Engineer: The target is a gamma-glutamylcyclotransferase family protein from Planctomycetota.

Target sequence: MDVEEELITIFVYGTLKRGDCRHHVVSRFHFLGEAVTQPVYRLFHLGSYPGLVEVAEDGSEVQGELYAIDPERIREVDEIEGVEAGLYQRVPVQLQSPWRISGAETYLYLGDVSHAKDLGTHWEVAES

Starting binder: MMTEDEYMLEWIKLYLRAIKIAKPEELEWLKRLHERFLKAIRALDFDELDEVIKEIEKFIEEN

Co-folded model of the target and the binder:
């Protein structure tokens, strides 16, 4: 009867957000609310999608959304985010209150951002 | 006395359990209860947090 403990909480900040082009991937899972990261990240424009990276200083408070996802479905999200190809890595994310110990994970971009535009706090949703 | 973080951990477990057992007509009520919880946790309104948790616990026990 502990099926609820199997759900994984994922912070999404890019194309998976409500109203964006890939939202259908998470739309069948449970939306938990809007969240903001601790200022230990930067968000970069990588073309048709964004990338989140960890930084030691001068980070941004990045805006996003939290979803609860069945563990058996997380492979689908990982595949879309290119985890096997080494494009992104799913890792714990540091969020601000009230989500500090939510156990949430996010997708960190593993590529080079030295020439990418810094987006600050959020990725613009195409249909907002 | 529970901390803000302990309230959030407890709430996530209860809310996801309630959603799985709810009838379709009960989902809107649960969504509103979730919104009450989020408003209360942001305000650190511990009396309201206790009340919302009691309401969802009662819902779960009665299903």
């Amino acid at each position: 009867m502990d099926v609820e403990e199997e759900l994984i909480t994922i912070f999404v900040y890019g194309t998976l957000k409500r109203g964006d082009c890939r939202h259908h991937v998470v739309s069948r899972f449970h939306f938990l609310g809007e969240a903001v990261t601790q200022p230990v990240y930067r968000l970069f424009h990588l073309g048709s999608y964004p990338g989140l990276v960890e930084v030691a200083e001068d980070g941004s408070e990045v805006q996003g959304e939290l979803y609860a996802i069945d563990p058996e479905r997380i492979r689908e999200v990982d595949e879309i985010e290119g985890v096997e190809a080494g494009l992104y890595q799913r890792v714990p994310v540091q969020l601000q209150s009230p989500w500090r110990i939510s156990g949430a994970e996010t997708y960190l971009y593993l590529g080079d951002v030295s020439h990418a535009k810094d987006l600050g706090t959020h990725w613009e949703v195409a249909e907002s | 006395m529970m901390t803000e973080d302990e309230y959030m951990l407890e709430w996530i477990k209860l809310y996801l359990r309630a959603i799985k057992i709810a009838k379709p007509e009960e989902l809107e009520w649960l969504k509103r209860l979730h919104e009450r919880f989020l408003k209360a946790i942001r305000a650190l309104d511990f009396d309201e947090l206790d009340e919302v948790i009691k309401e969802i616990e009662k819902f779960i026990e009665e299903n």

All structures and binding effects here are computed estimates, and none has been tested by experiment.

The first candidate is I19L, in the binder's first helix, where isoleucine only grazes target H30. Is it predicted to bind any differently from the starting design?

Analyst: Yes, more strongly, so it becomes the current lead. Leucine rests against target L7 and H30, while binder K20 gains contact with L7 and a hydrogen bond to the backbone of target E5. Moving the side chain's branch outward probably suits this patch better.

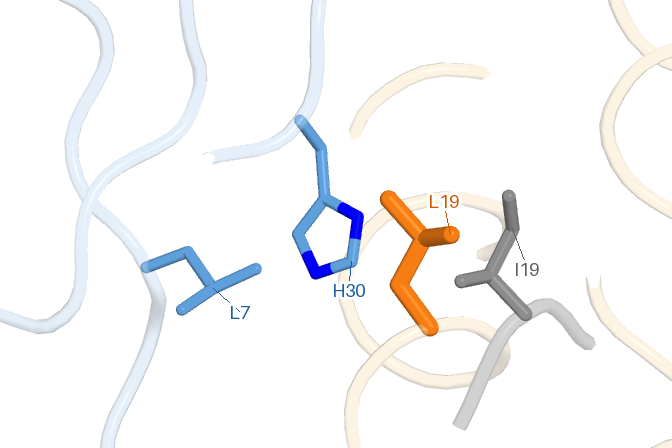
Binder mutation I19L beside target L7 and H30, with the old side chain gray, the new one orange and target residues blue. The close-ups each come from a single predicted structure, whose polar contacts are dashed; the text counts only contacts that most of the models share.

Engineer: Besides those contacts, binder K20 forms a salt bridge with target D70. Does K20A make predicted binding better or worse than the current lead's?

Analyst: Worse. Alanine makes no lasting contact, and binder I12 loses touch with target W99. A methyl group presumably cannot replace lysine's reach and charge.

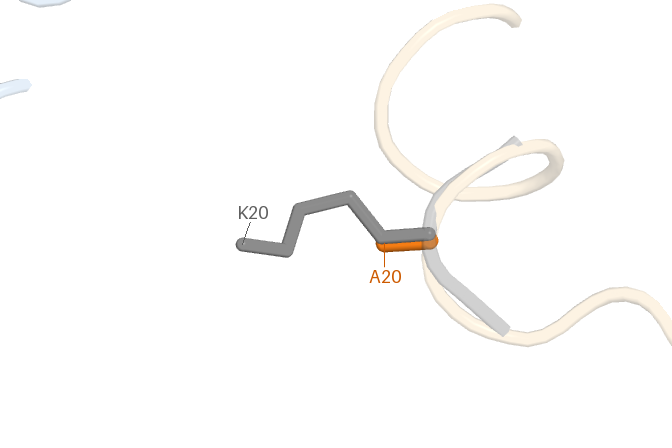
K20A, with the old binder overlaid on the new pose and no target residue near enough to draw.

Engineer: In the first helix, binder M8 lies against target P98, W99 and I101, and binder L9 against I101. Would M8L with L9K be expected to mature affinity?

Analyst: No, predicted affinity falls sharply, and the binder has no reliable placement. Reshaping one hydrophobic side chain and charging another could each disturb the patch, but their effects cannot be separated.

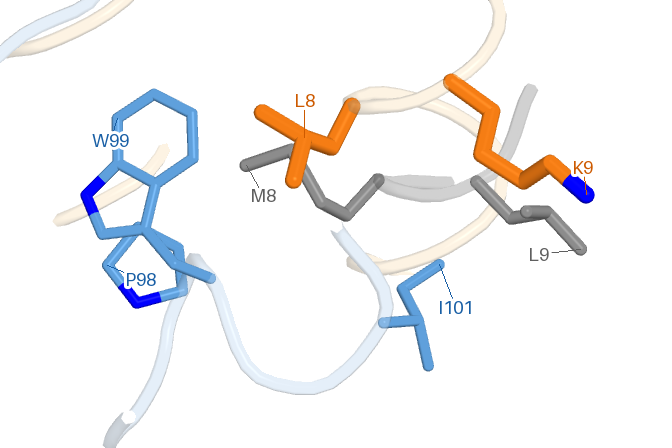
M8L and L9K with target P98, W99 and I101.

Engineer: Binder E4 hydrogen-bonds to target S97, and binder L38, in the second helix, touches target W99. Would E4K with L38I change modeled binding?

Analyst: Yes, it weakens. Lysine only brushes S97, and although I38 still meets W99, binder I12 no longer does. Either the missing hydrogen bond or altered packing around the tryptophan could be responsible.

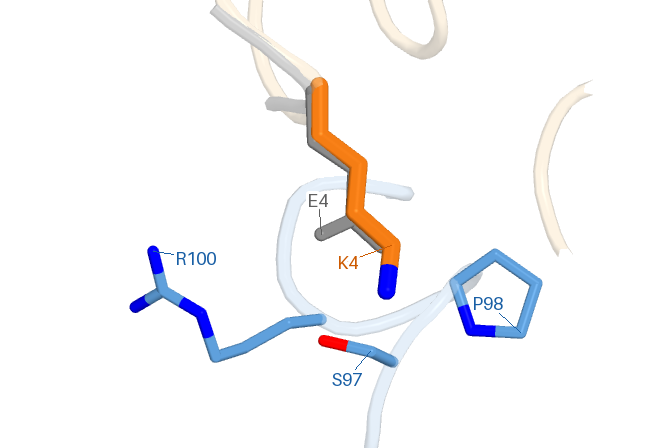
Binder E4K with target S97, P98 and R100.

Engineer: K20N replaces the lysine that reaches target E5, L7 and D70. Is the prediction better or worse?

Analyst: Worse. Asparagine merely skims target E4, and binder L19 loses target L7. Polarity alone seems insufficient in a short, uncharged side chain.

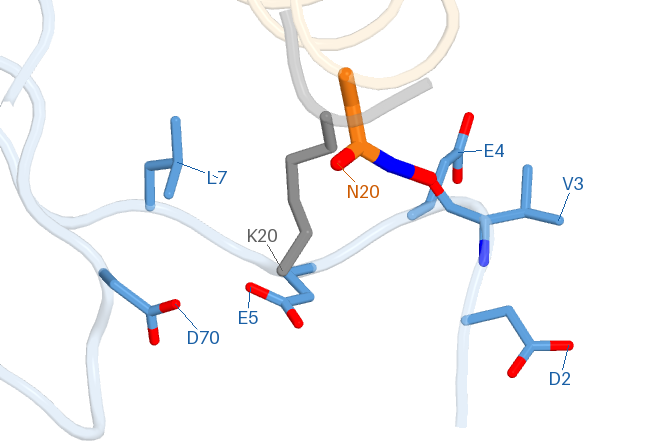
K20N with target residues including E4, E5, L7 and D70.

Engineer: Binder M8 meets target P98, W99 and I101, while H34, in the binder's second helix, touches target L32 and hydrogen-bonds to its backbone. Is M8W with H34F predicted to improve affinity?

Analyst: No, to erode it severely, with no dependable binding arrangement. Tryptophan may be too bulky, and phenylalanine cannot make histidine's hydrogen bond, but neither can be singled out.

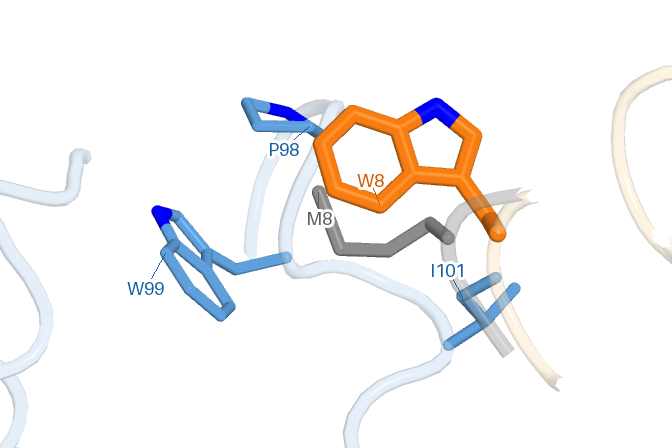
M8W with target P98, W99 and I101.

Engineer: Binder D5, early in the first helix, forms a salt bridge with target R100 and touches target I101. Would D5E alter predicted binding?

Analyst: Yes, it becomes far weaker, and the binder cannot be placed with confidence. Glutamate keeps the charge but adds a methylene, suggesting that the position of the carboxylate matters.

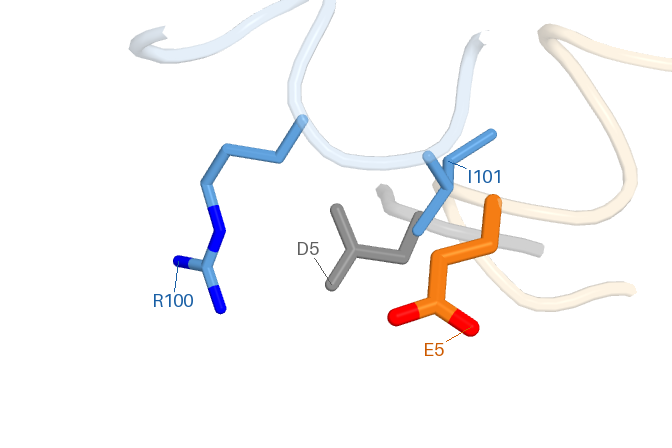
D5E with target R100 and I101.

Engineer: L9M changes the binder leucine lying against target I101. Does modeled binding come out better or worse?

Analyst: Neither; it looks about equal, so the current lead keeps leucine. Methionine also meets I101, apparently offering comparable hydrophobic contact.

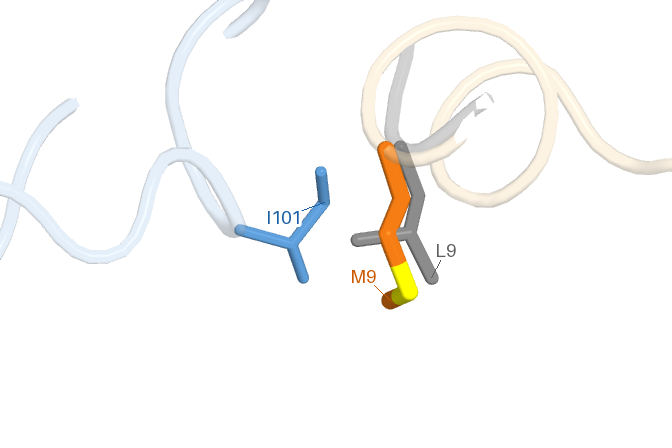
L9M with target I101.

Engineer: Binder L19 rests on target L7 and H30. Would L19M count as affinity-maturing in the predictions?

Analyst: No, predicted affinity drops. Methionine keeps H30 but loses L7, although binder L16 gains contact with target A68. Leucine's forked tip may be better at covering both L7 and H30.

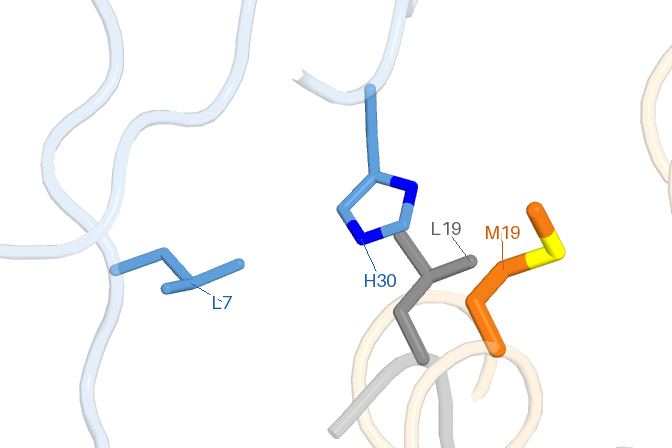
L19M with target L7 and H30.

Engineer: K20Y puts an aromatic ring where lysine contacts target E5, L7 and D70. Would you expect binding to differ?

Analyst: Yes, it is predicted to be weaker. Tyrosine finds no stable contact. It is long, but probably too rigid to follow lysine's path, and it offers D70 no positive charge.

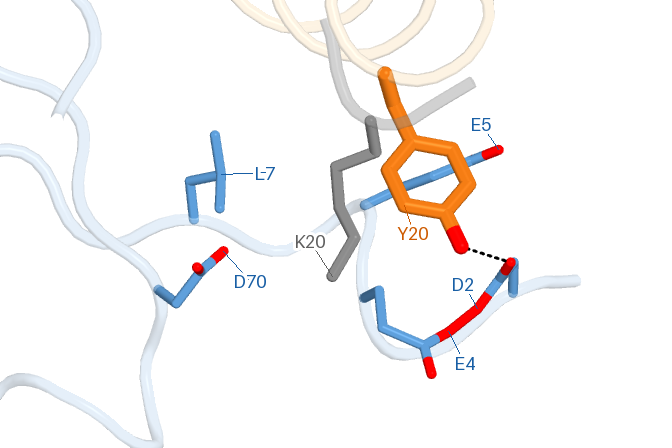
K20Y with target residues including E5, L7 and D70.

Engineer: On the second helix, binder L38 touches target W99 and binder R42 touches target P98. Is L38V with R42Q modeled as better or worse?

Analyst: Worse. Valine still meets W99 and glutamine still meets P98, so the contacts don't explain the decline or show which mutation causes it.

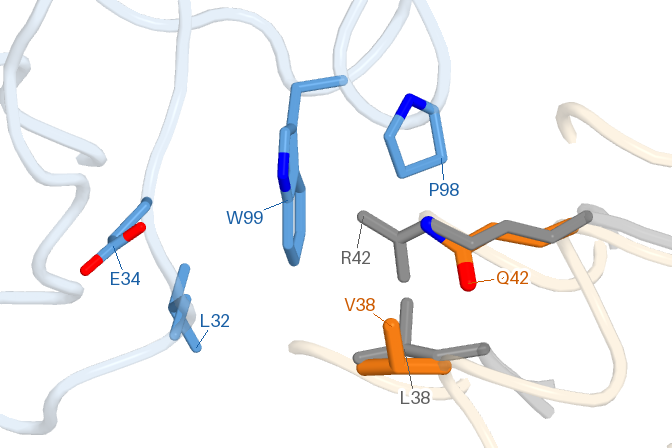
L38V and R42Q with target L32, E34, P98 and W99.

Engineer: D5W replaces the aspartate that pairs with target R100 and lies against target I101. Should that mature affinity?

Analyst: No, computed affinity erodes greatly, and no trustworthy pose emerges. Tryptophan removes the charge and adds bulk. Together with D5E, this suggests the site favors a short acidic side chain.

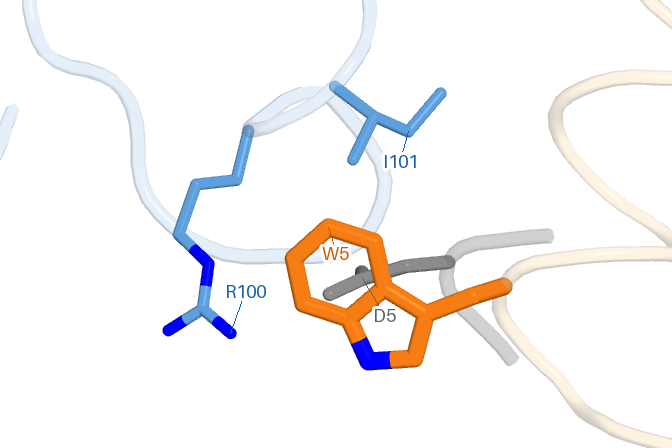
D5W with target R100 and I101.

Engineer: Binder I21, in the first helix, has no consistent target contact, while binder L38 sits against target W99. Would I21A with L38A shift predicted binding?

Analyst: Yes, it is much weaker, and the binder's placement is uncertain. Trimming both side chains might remove packing against W99 or loosen the binder's own fold; their separate roles are unresolved.

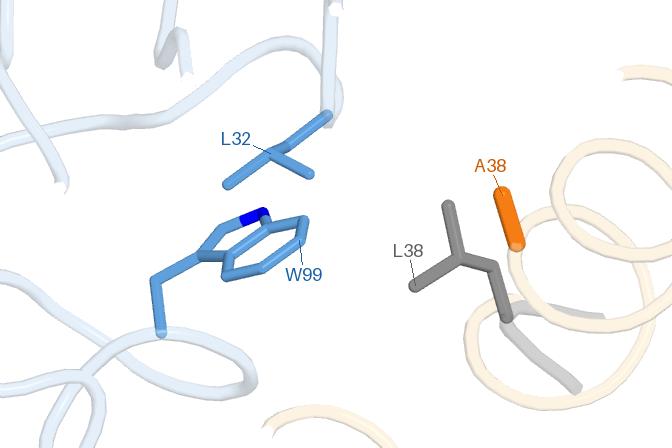
L38A with target L32 and W99.

Engineer: L19N puts a polar amide where leucine covers target L7 and H30. Is binding expected to be better or worse?

Analyst: Worse. Asparagine retains only H30. Binder K20 also loses target L7, and binder M8 loses target I101, though binder L16 picks up target H30 and A68. The amide resembles leucine in shape but is probably a poor partner for hydrophobic L7.

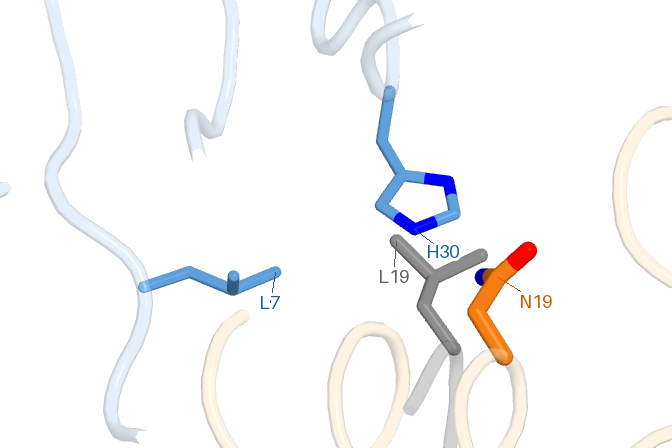
L19N with target L7 and H30.

Engineer: M8I alone changes the methionine spanning target P98, W99 and I101. Is that predicted to raise affinity?

Analyst: No, to lower it steeply, leaving no convincing pose. Isoleucine is shorter and branches beside the backbone, so it may be unable to lie across this patch as flexible methionine does.

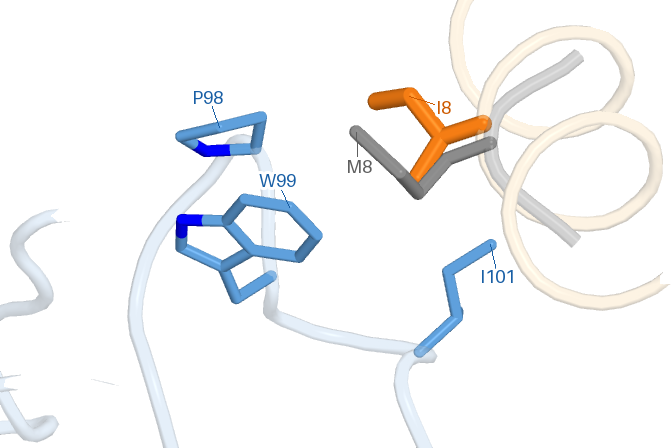
M8I with target P98, W99 and I101.

Engineer: Binder I12, midway along the first helix, contacts target W99 and S102. Would I12L make any difference to modeled binding?

Analyst: Yes, it becomes much stronger, and this candidate is now the current lead, carrying I19L and I12L. Leucine touches the same residues, so the contacts alone don't explain the gain. It may fit them more comfortably, and leucine generally favors a helix more than isoleucine does.

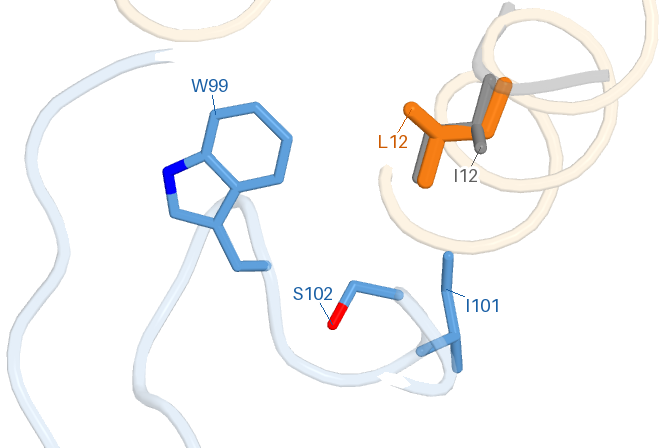
I12L with target W99, I101 and S102.

Engineer: With L12 in place, binder M8 still spans target P98, W99 and I101. Does M8I give better or worse predicted binding than this current lead?

Analyst: Far worse. Isoleucine keeps P98 and I101 but misses W99. Binder E4 loses its hydrogen bond to target S97 and a salt bridge with target R100, and binder I41 loses P98. A poor fit at position 8 seems to unsettle the surrounding interface.

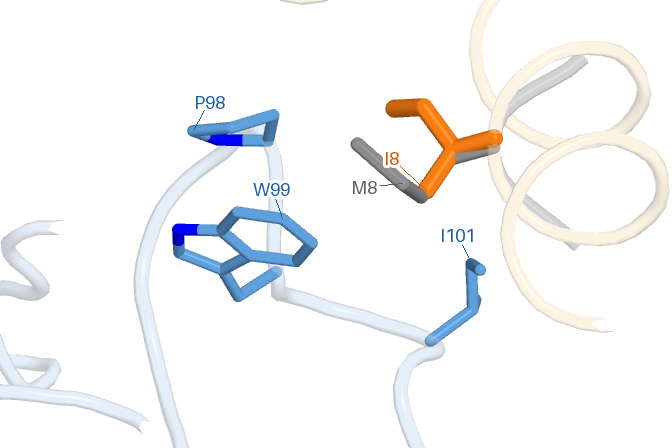
M8I with target P98, W99 and I101.

Engineer: Binder L16, in the first helix, touches target L7, while binder H34 lies against target L32 and hydrogen-bonds to its backbone. Would L16K with H34N be expected to mature affinity?

Analyst: Yes, predicted affinity improves, and both mutations join the current lead. Lysine lies along target E6 and L7, forms a salt bridge with E6, and hydrogen-bonds to the L7 backbone and target T9. Asparagine keeps the L32 backbone bond without the packing, and binder R42 gains a hydrogen bond to the backbone of target E34. Lysine's polar network is a plausible contributor, but neither mutation appears alone, so the gain belongs to the pair.

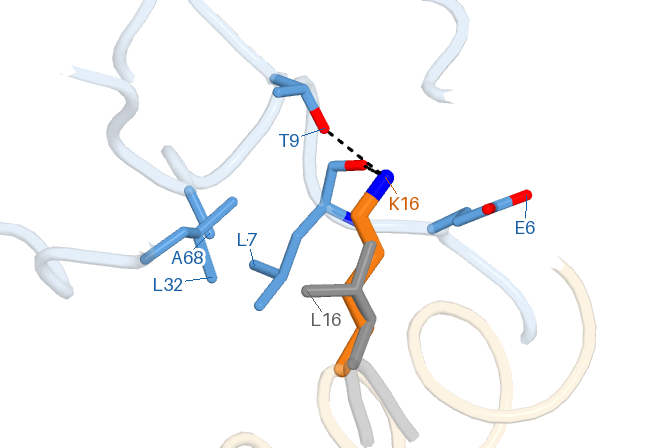
L16K with target E6, L7, T9, L32 and A68.

Engineer: Which design is best overall?

Analyst: The one carrying I12L, L16K, I19L and H34N. It is predicted to bind far better than the start, with a confidently modeled interface.

Final binder: MMTEDEYMLEWLKLYKRALKIAKPEELEWLKRLNERFLKAIRALDFDELDEVIKEIEKFIEEN

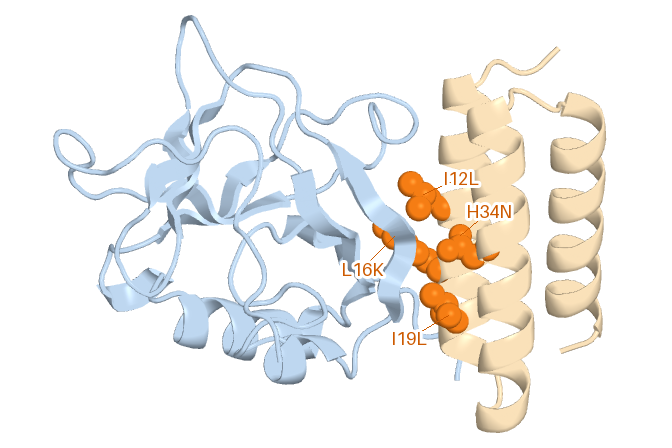
The whole final complex, with the target pale blue, the binder pale orange and side chains that differ from the start as orange spheres.

Engineer: What does this target want from a binder?

Analyst: The predictions favor a first helix with precisely shaped hydrophobic side chains: methionine at 8 across target P98, W99 and I101, leucine at 12 by target S102, and leucine at 19 over target L7 and H30. Binder position 9 accepts leucine or methionine against I101.

Around these, they favor a short acid at binder position 5 for target R100, and lysine at 20 reaching target L7 and the E5 backbone. Binder E4 bonding to target S97, and binder K16 engaging target E6, L7 and T9, also feature, though their support comes from paired mutations. The same caution applies on the second helix, where binder N34 and R42 bond to the target backbone and binder L38 meets target W99. Binder I41 adds contact with target P98.

The predictions argue against isoleucine at binder positions 8, 12 and 19, methionine or asparagine at 19, a larger residue at 5, and an uncharged one at 20. Every pair that replaces binder L38 also fares worse. Even swaps that preserve charge or hydrophobicity need care, because length and branching appear to matter just as much on this surface.